Biochemist: Which surface does this minibinder cover on its target, a bacterial N-acetyltransferase?

Target: MRAVSRQHKPTWGPCATGVGRSARLRPVGDEAASRTRMATSDDAEAIAGIYNQGIAERIATFETEPRSAADIARQLAEKGDRFPTVVVERDGCIVAWAGAGPYRSRPAYAGVAEHSVYVDRAARGTGAGRLALDALAAAYRERGFWKLCSRIFPENAASITLHARAGFRVVGVYRRHGKLGDE

Starting binder: MTLEELFEQIFEAAKEEMPDASEEQLEEFAGYMKNALSKFLIENGEDPDEFEVEEIIIEQDGDDEDAFAFFN

Co-folded model of the target and the binder:
Amino acid sequence: MRAVSRQHKPTWGPCATGVGRSARLRPVGDEAASRTRMATSDDAEAIAGIYNQGIAERIATFETEPRSAADIARQLAEKGDRFPTVVVERDGCIVAWAGAGPYRSRPAYAGVAEHSVYVDRAARGTGAGRLALDALAAAYRERGFWKLCSRIFPENAASITLHARAGFRVVGVYRRHGKLGDE
Amino acid sequence: MTLEELFEQIFEAAKEEMPDASEEQLEEFAGYMKNALSKFLIENGEDPDEFEVEEIIIEQDGDDEDAFAFFN
Repeated sequence: MRAVSRQHKPTWGPCATGVGRSARLRPVGDEAASRTRMATSDDAEAIAGIYNQGIAERIATFETEPRSAADIARQLAEKGDRFPTVVVERDGCIVAWAGAGPYRSRPAYAGVAEHSVYVDRAARGTGAGRLALDALAAAYRERGFWKLCSRIFPENAASITLHARAGFRVVGVYRRHGKLGDE
Repeated sequence: MTLEELFEQIFEAAKEEMPDASEEQLEEFAGYMKNALSKFLIENGEDPDEFEVEEIIIEQDGDDEDAFAFFN
């Protein structure tokens, strides 16, 4: 519950209030707070934008195709209520998101989801990723999932740090896709 | 990436994520992560000093408090 954040005394609504006082890009003390919610197709452009930032920052090591807003909207529809996507909204703007999908097709893994968390470049180091991850975990717990897992490249130390602080543990380490598996 | 390189990167990332943390707290956190990876590698017959990490699998599960964190 964000009772303190909702106890702000704004002259205006969350996003519009910043314009008149130049506080839109940073919270005004007791006026604005982050909130989490389920993504809708209206969020697709913001989600795609944040996703594509991560691609540009990692191009030297890995290849990943950019996603359009249409791609994201299609994904949201395909995932439906079973695999919700969550967004973190700060001053009416999306600053982070997290989503997940099935881990494996076998019934023994039906309660396991493979997730990812993405944070807008300007919101990194502000707690937005943790809010997204916590909201995702809560939404998936409500749906009967009992495990979240993620595959993280070592170059993504921010994600490793975020997940470790959230209580995740290392359960696998690979050299070039399953080199350990040939043992 | 070697575990020493990973430790350094985690230390710097943790500093950004925890701006109020002391340097000692950041070293403890990054050391915890390095030790967890080293232990995992040793248990799988690898030499942590020679291993170059390409991908890390992390999860929150029920072999300790992870599953309970999802149900709190």

Structural biologist: It covers two target strands, K147 to I152 and R169 to Y174, and the helix from A157 to R165. A binder strand pairs with both strands, while two binder helices rest alongside. Every structure and every change in binding here is computed, with no measurement to confirm it.

Biochemist: Mutations are in the binder, and each variant is compared with the current lead, initially the starting design. What does F29->I in the second helix do?

Structural biologist: Computed binding holds steady, so the lead stays. F29 lies against the target's T161, A164 and R165. The smaller isoleucine reaches only R165, but binder Y32 picks up A164, perhaps compensating.

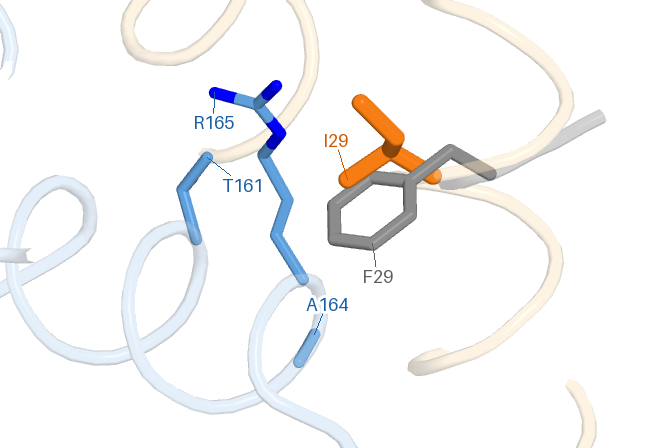
F29->I near target T161, A164 and R165, with the old side chain gray, the new one orange and target residues blue. Only one of the repeated predictions is pictured each time, with dashes for its possible hydrogen bonds; the text follows the consensus of the predictions, so the two can differ.

Biochemist: And D66->E, in the tail?

Structural biologist: It performs about the same in silico and is set aside. D66 has no stable target contact, and the variant's pose is too uncertain to interpret.

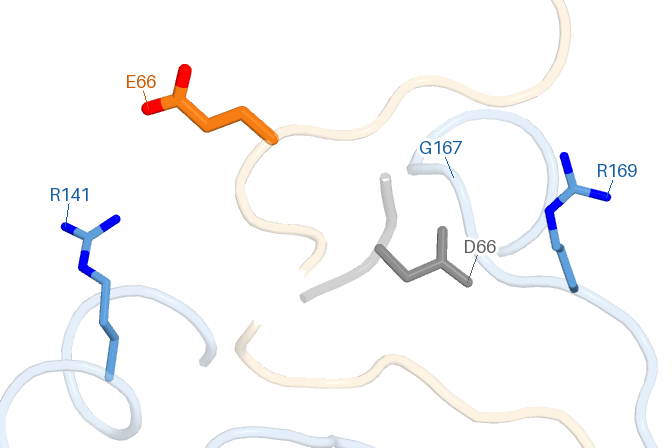
D66->E laid onto the earlier pose, near target R141, G167 and R169.

Biochemist: What about I10->Q in the first helix?

Structural biologist: Computed binding is essentially unchanged, and I10 stays. Both side chains touch target I160. Glutamine adds hydrogen bonds to T161 and the A157 backbone, which may only repay the cost of taking an amide out of water.

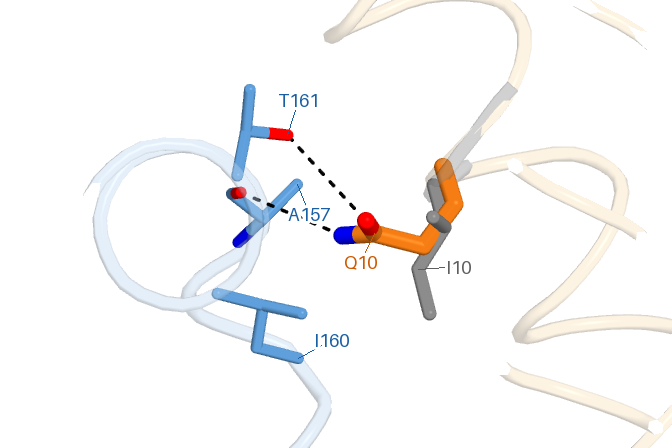
I10->Q near target A157, I160 and T161.

Biochemist: Q9->R in that helix, with E55->G in the strand?

Structural biologist: Computed binding goes up, making this the current lead. Position 9 only grazes the target either way. Glycine gives up the glutamate's contact with target R151 but keeps the backbone hydrogen bond to Y174. The contacts don't explain the gain, and neither mutation is tested alone.

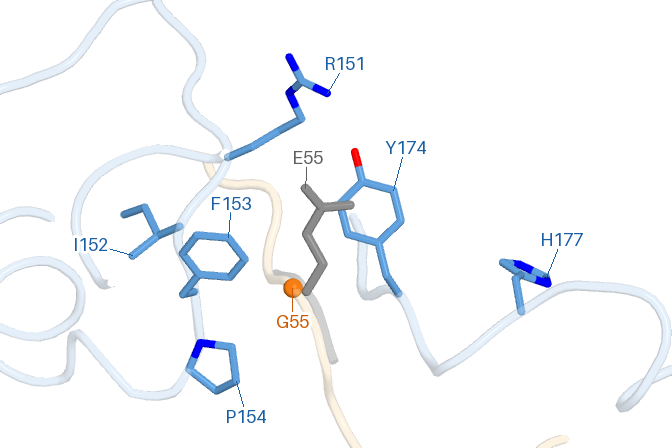
E55->G near target R151, I152 and Y174.

Biochemist: F70->Y and F71->T, in the tail?

Structural biologist: The pair matches the lead in silico and is not kept. F70 touches target A137 and R141, and F71 brushes R130. Neither replacement holds a contact, so these touches seem dispensable.

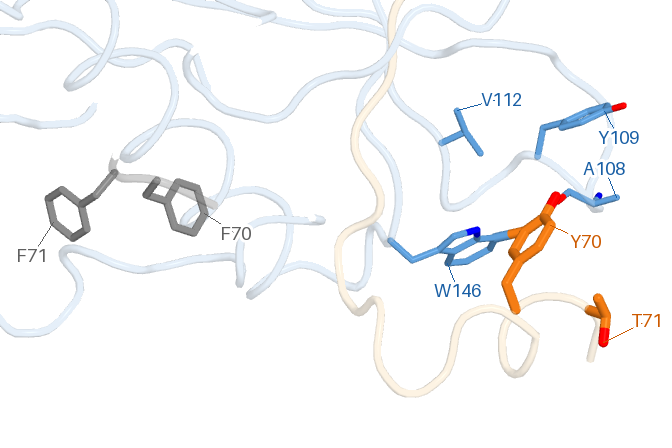
F70->Y and F71->T, with the old binder laid onto the new pose, near target Y109, V112 and W146.

Biochemist: How about E54->L in the strand, with D66->Y?

Structural biologist: Computed binding goes down sharply, and both are discarded. In the lead, E54 hydrogen-bonds to the backbone of target Y174 and R176 and lies against both R175 and R176, while D66 has no lasting contact. Leucine may suit that charged patch poorly, but the variant has no reliable pose and either mutation could be responsible.

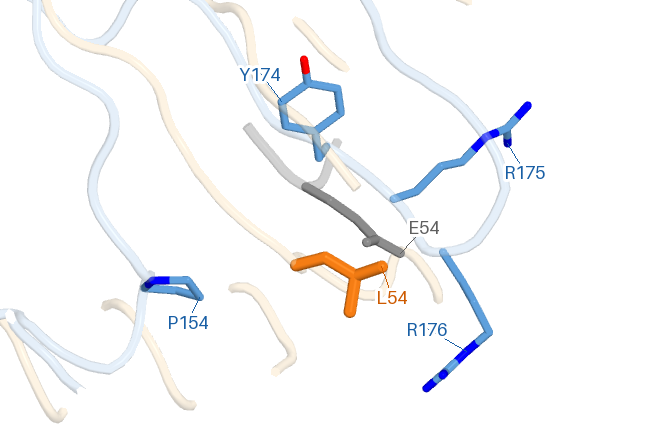
E54->L near target Y174, R175 and R176.

Biochemist: I58->M in the strand, with Q60->N just beyond it?

Structural biologist: This variant outperforms in silico and becomes the current lead. Methionine keeps the backbone bond to target S150, trades side-chain packing there for I160 and A164, and still touches I152, H163 and F168 through V170. Its long, flexible chain plausibly fits this largely nonpolar pocket better. Asparagine also adds a hydrogen bond to the A166 backbone, so the credit can't be divided.

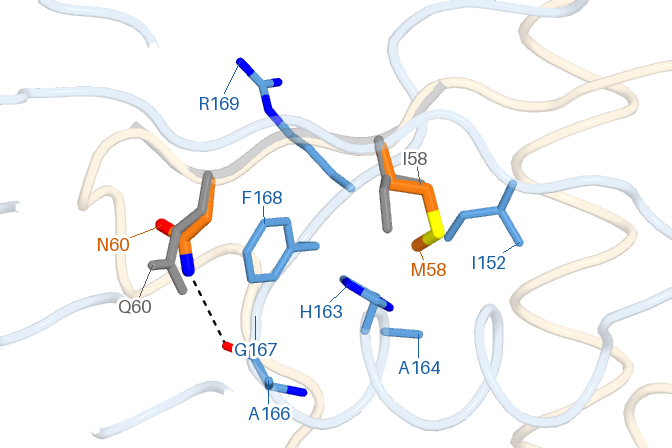
I58->M and Q60->N near target I152, H163, A164, A166 and F168.

Biochemist: F40->V, in the second helix?

Structural biologist: Computed binding goes up, and the lead now carries V40. Phenylalanine spans target V171 to V173, plus L180 and G181. Valine sits on V170 to G172, while binder A36, L41 and I56 gain contacts with V170, V173 and P154, respectively. The smaller side chain probably lets the helix settle closer.

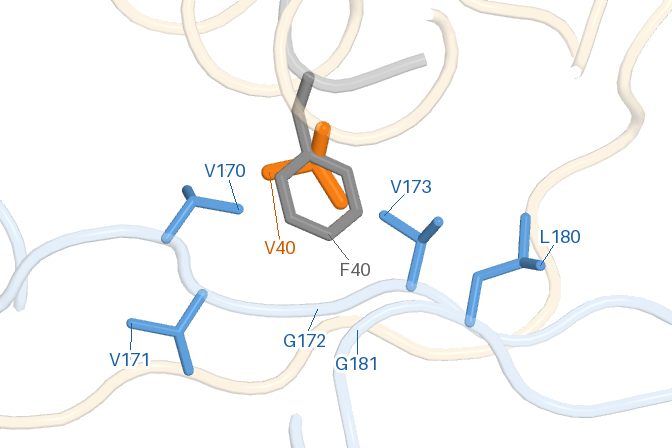
F40->V near target V170 to V173, L180 and G181.

Biochemist: E52->K before the strand, with A67->Y in the tail?

Structural biologist: Computed binding stays level, so neither is adopted. Position 52 only skims target Y174 and R175 with either charge. Tyrosine loses alanine's contact with G167, apparently a minor one.

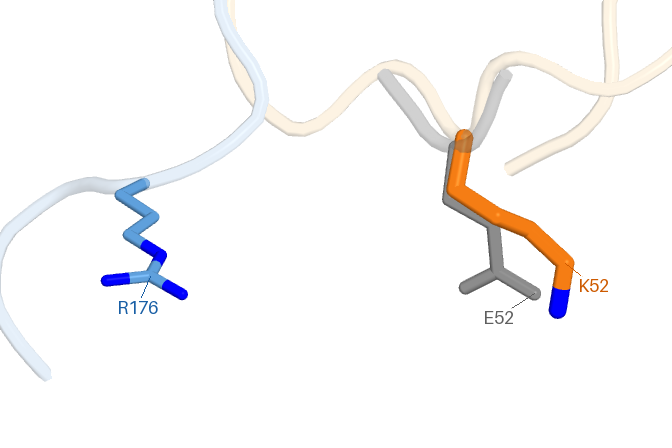
E52->K near target R176.

Biochemist: What does I56->V do in the strand?

Structural biologist: It ties with the lead in silico, and I56 stays. The shorter valine loses target P154 but retains packing on I160 and V170 and the backbone bond to I152, which seems to be enough.

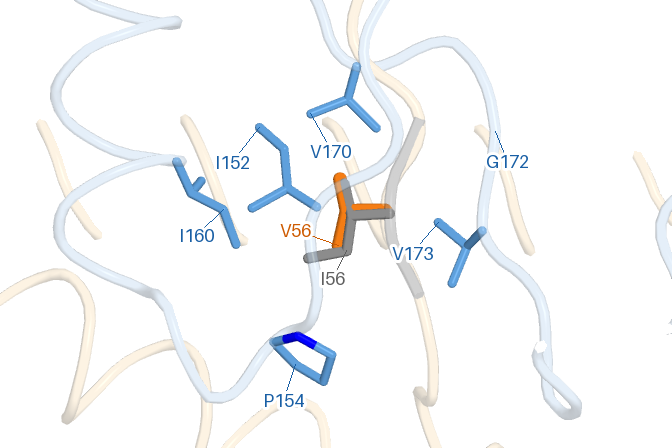
I56->V near target I152, P154, I160 and V170.

Biochemist: And V53->I, just before the strand?

Structural biologist: It outperforms in silico and takes over as the current lead. Both residues rest on target P154. The extra carbon may cover the proline ring better, though no new contact accounts for the gain.

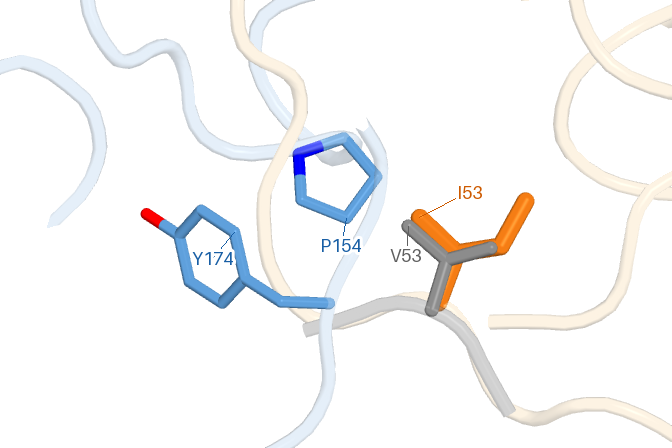
V53->I near target P154 and Y174.

Biochemist: A14->R in the first helix, V40->W in the second, and N72->Q at the tail's end?

Structural biologist: Computed binding goes down steeply, so the lead stands. A14 hardly reaches the target, whereas arginine puts a positive charge beside R165, which binder M18 stops touching. Tryptophan gains V173 and a hydrogen bond to the V171 backbone but loses V170. Position 72 stays free. Repulsion and bulk are both plausible causes.

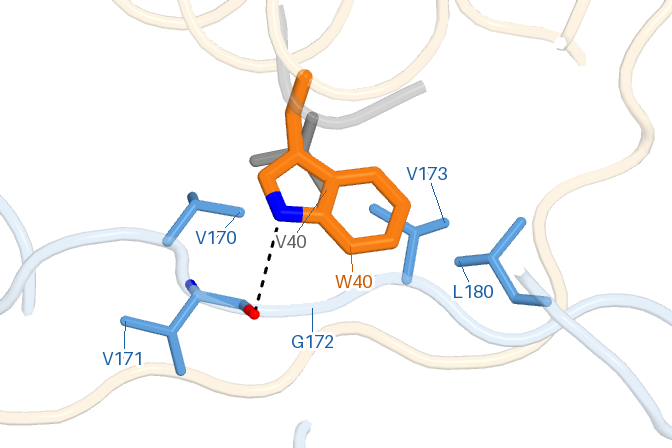
V40->W near target V170 to V173 and L180.

Biochemist: E52->R with A67->L?

Structural biologist: Computed binding barely moves, and neither is carried forward. Arginine, like glutamate, only brushes target Y174 and R175, and leucine lets go of G167. Both positions again look peripheral.

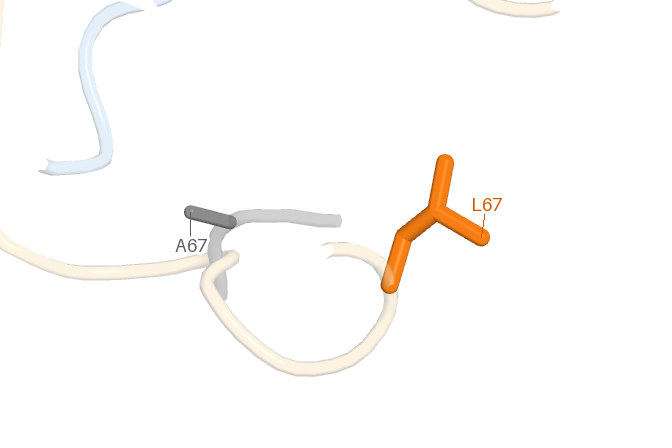
A67->L, with the old binder laid onto the new pose and no target residue close enough to draw.

Biochemist: What happens with M58->G?

Structural biologist: It underperforms badly in silico, so M58 stays. The backbone bond to target S150 survives, but all the methionine's packing disappears, including that on I152, I160, H163 and F168. Backbone pairing apparently can't make up for an empty pocket.

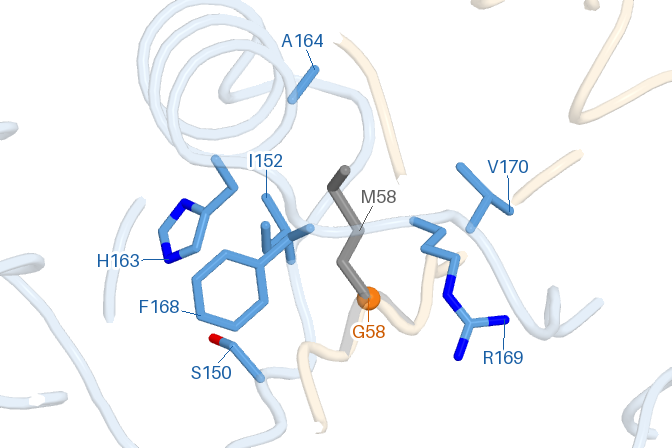
M58->G near target S150, I152, H163 and F168.

Biochemist: E54->G, I56->V and E59->D, all in the strand?

Structural biologist: Computed binding goes up, and all three enter the current lead. Glycine drops the contacts with target R175 and R176 but still pairs with Y174. Valine again loses P154. Aspartate keeps the salt bridge to K147 and adds one to R169, suggesting that the shorter acid sits well between them. I56->V alone was neutral earlier, which points to the other mutations without separating them.

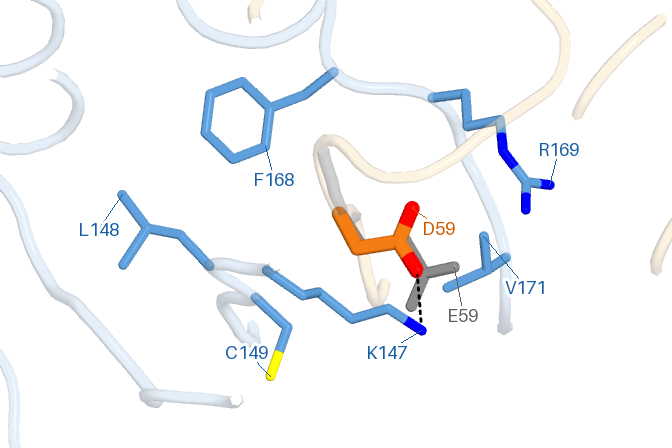
E59->D near target K147, C149, R169 and V171.

Biochemist: F71->L, in the tail?

Structural biologist: Computed binding is much the same, and F71 remains. Neither side chain settles on the target.

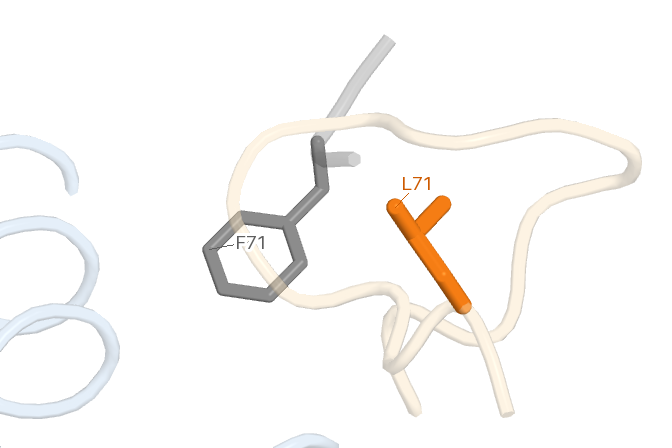
F71->L, with the old binder laid onto the new pose and no target residue close enough to draw.

Biochemist: And E52->D?

Structural biologist: It runs even with the lead in silico and is not retained. Where glutamate only grazes target R176, aspartate forms a salt bridge and a backbone hydrogen bond with it. Bonds at this edge may gain little over bonds to water.

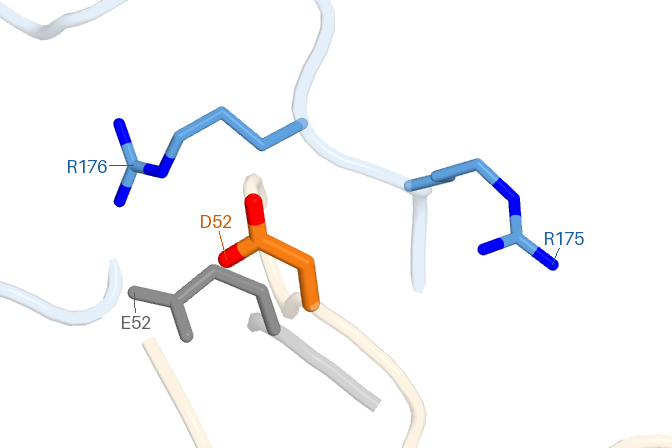
E52->D near target R175 and R176.

Biochemist: F29->R with M58->L?

Structural biologist: This variant underperforms by a wide margin in silico and is dropped. Arginine loses the ring's packing on the target helix and brings a like charge near R165. Leucine keeps the S150 backbone bond but no longer reaches I160, H163 or A164. Either change could hurt, as both reduce contact with that helix.

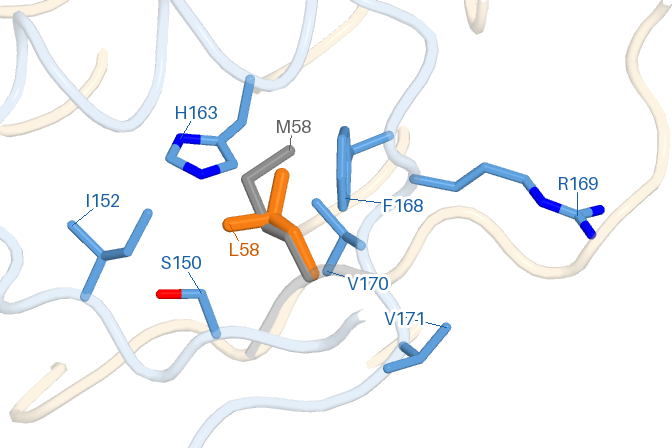
M58->L near target I152, H163, F168 and V170.

Biochemist: Which design comes out best overall?

Structural biologist: The current lead, carrying Q9->R, F40->V, V53->I, E54->G, E55->G, I56->V, I58->M, E59->D and Q60->N. It far outperforms the start in silico, with a confidently predicted interface.

Final binder: MTLEELFERIFEAAKEEMPDASEEQLEEFAGYMKNALSKVLIENGEDPDEFEIGGVIMDNDGDDEDAFAFFN

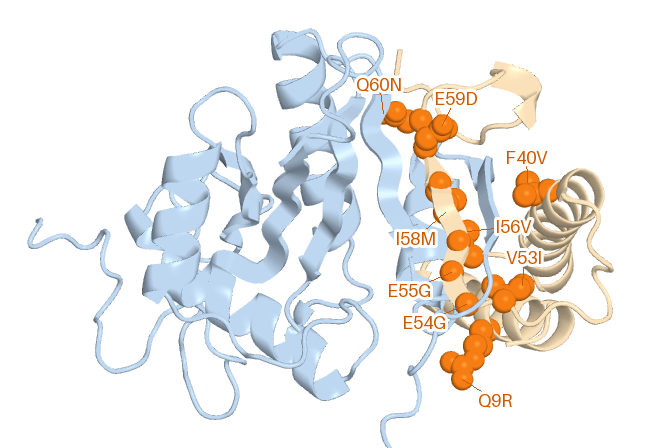
The final complex, with the target pale blue, the binder pale orange and side chains that differ from the start as orange spheres.

Biochemist: So what does this target want from a binder?

Structural biologist: The predictions favor a strand, binder positions 54 to 60, whose backbone pairs with both target strands. Position 58 needs a long nonpolar side chain, methionine being the best seen, to fill the pocket around target I152, I160, H163 and F168. Position 56 takes valine or isoleucine, and 54 and 55 accept glycine. The best design also has aspartate at 59, between target K147 and R169.

Around that strand, they favor a small nonpolar residue at 40, isoleucine at 53 against target P154, and a hydrophobic residue at 29 against the target helix. Avoid emptying the pocket at 58. With less certainty, since these mutations come in combinations, avoid positive charge near target R165, tryptophan at 40, leucine at 58, and leucine at 54 paired with tyrosine at 66. The other changes tried in the tail and at 52 make little difference to computed binding.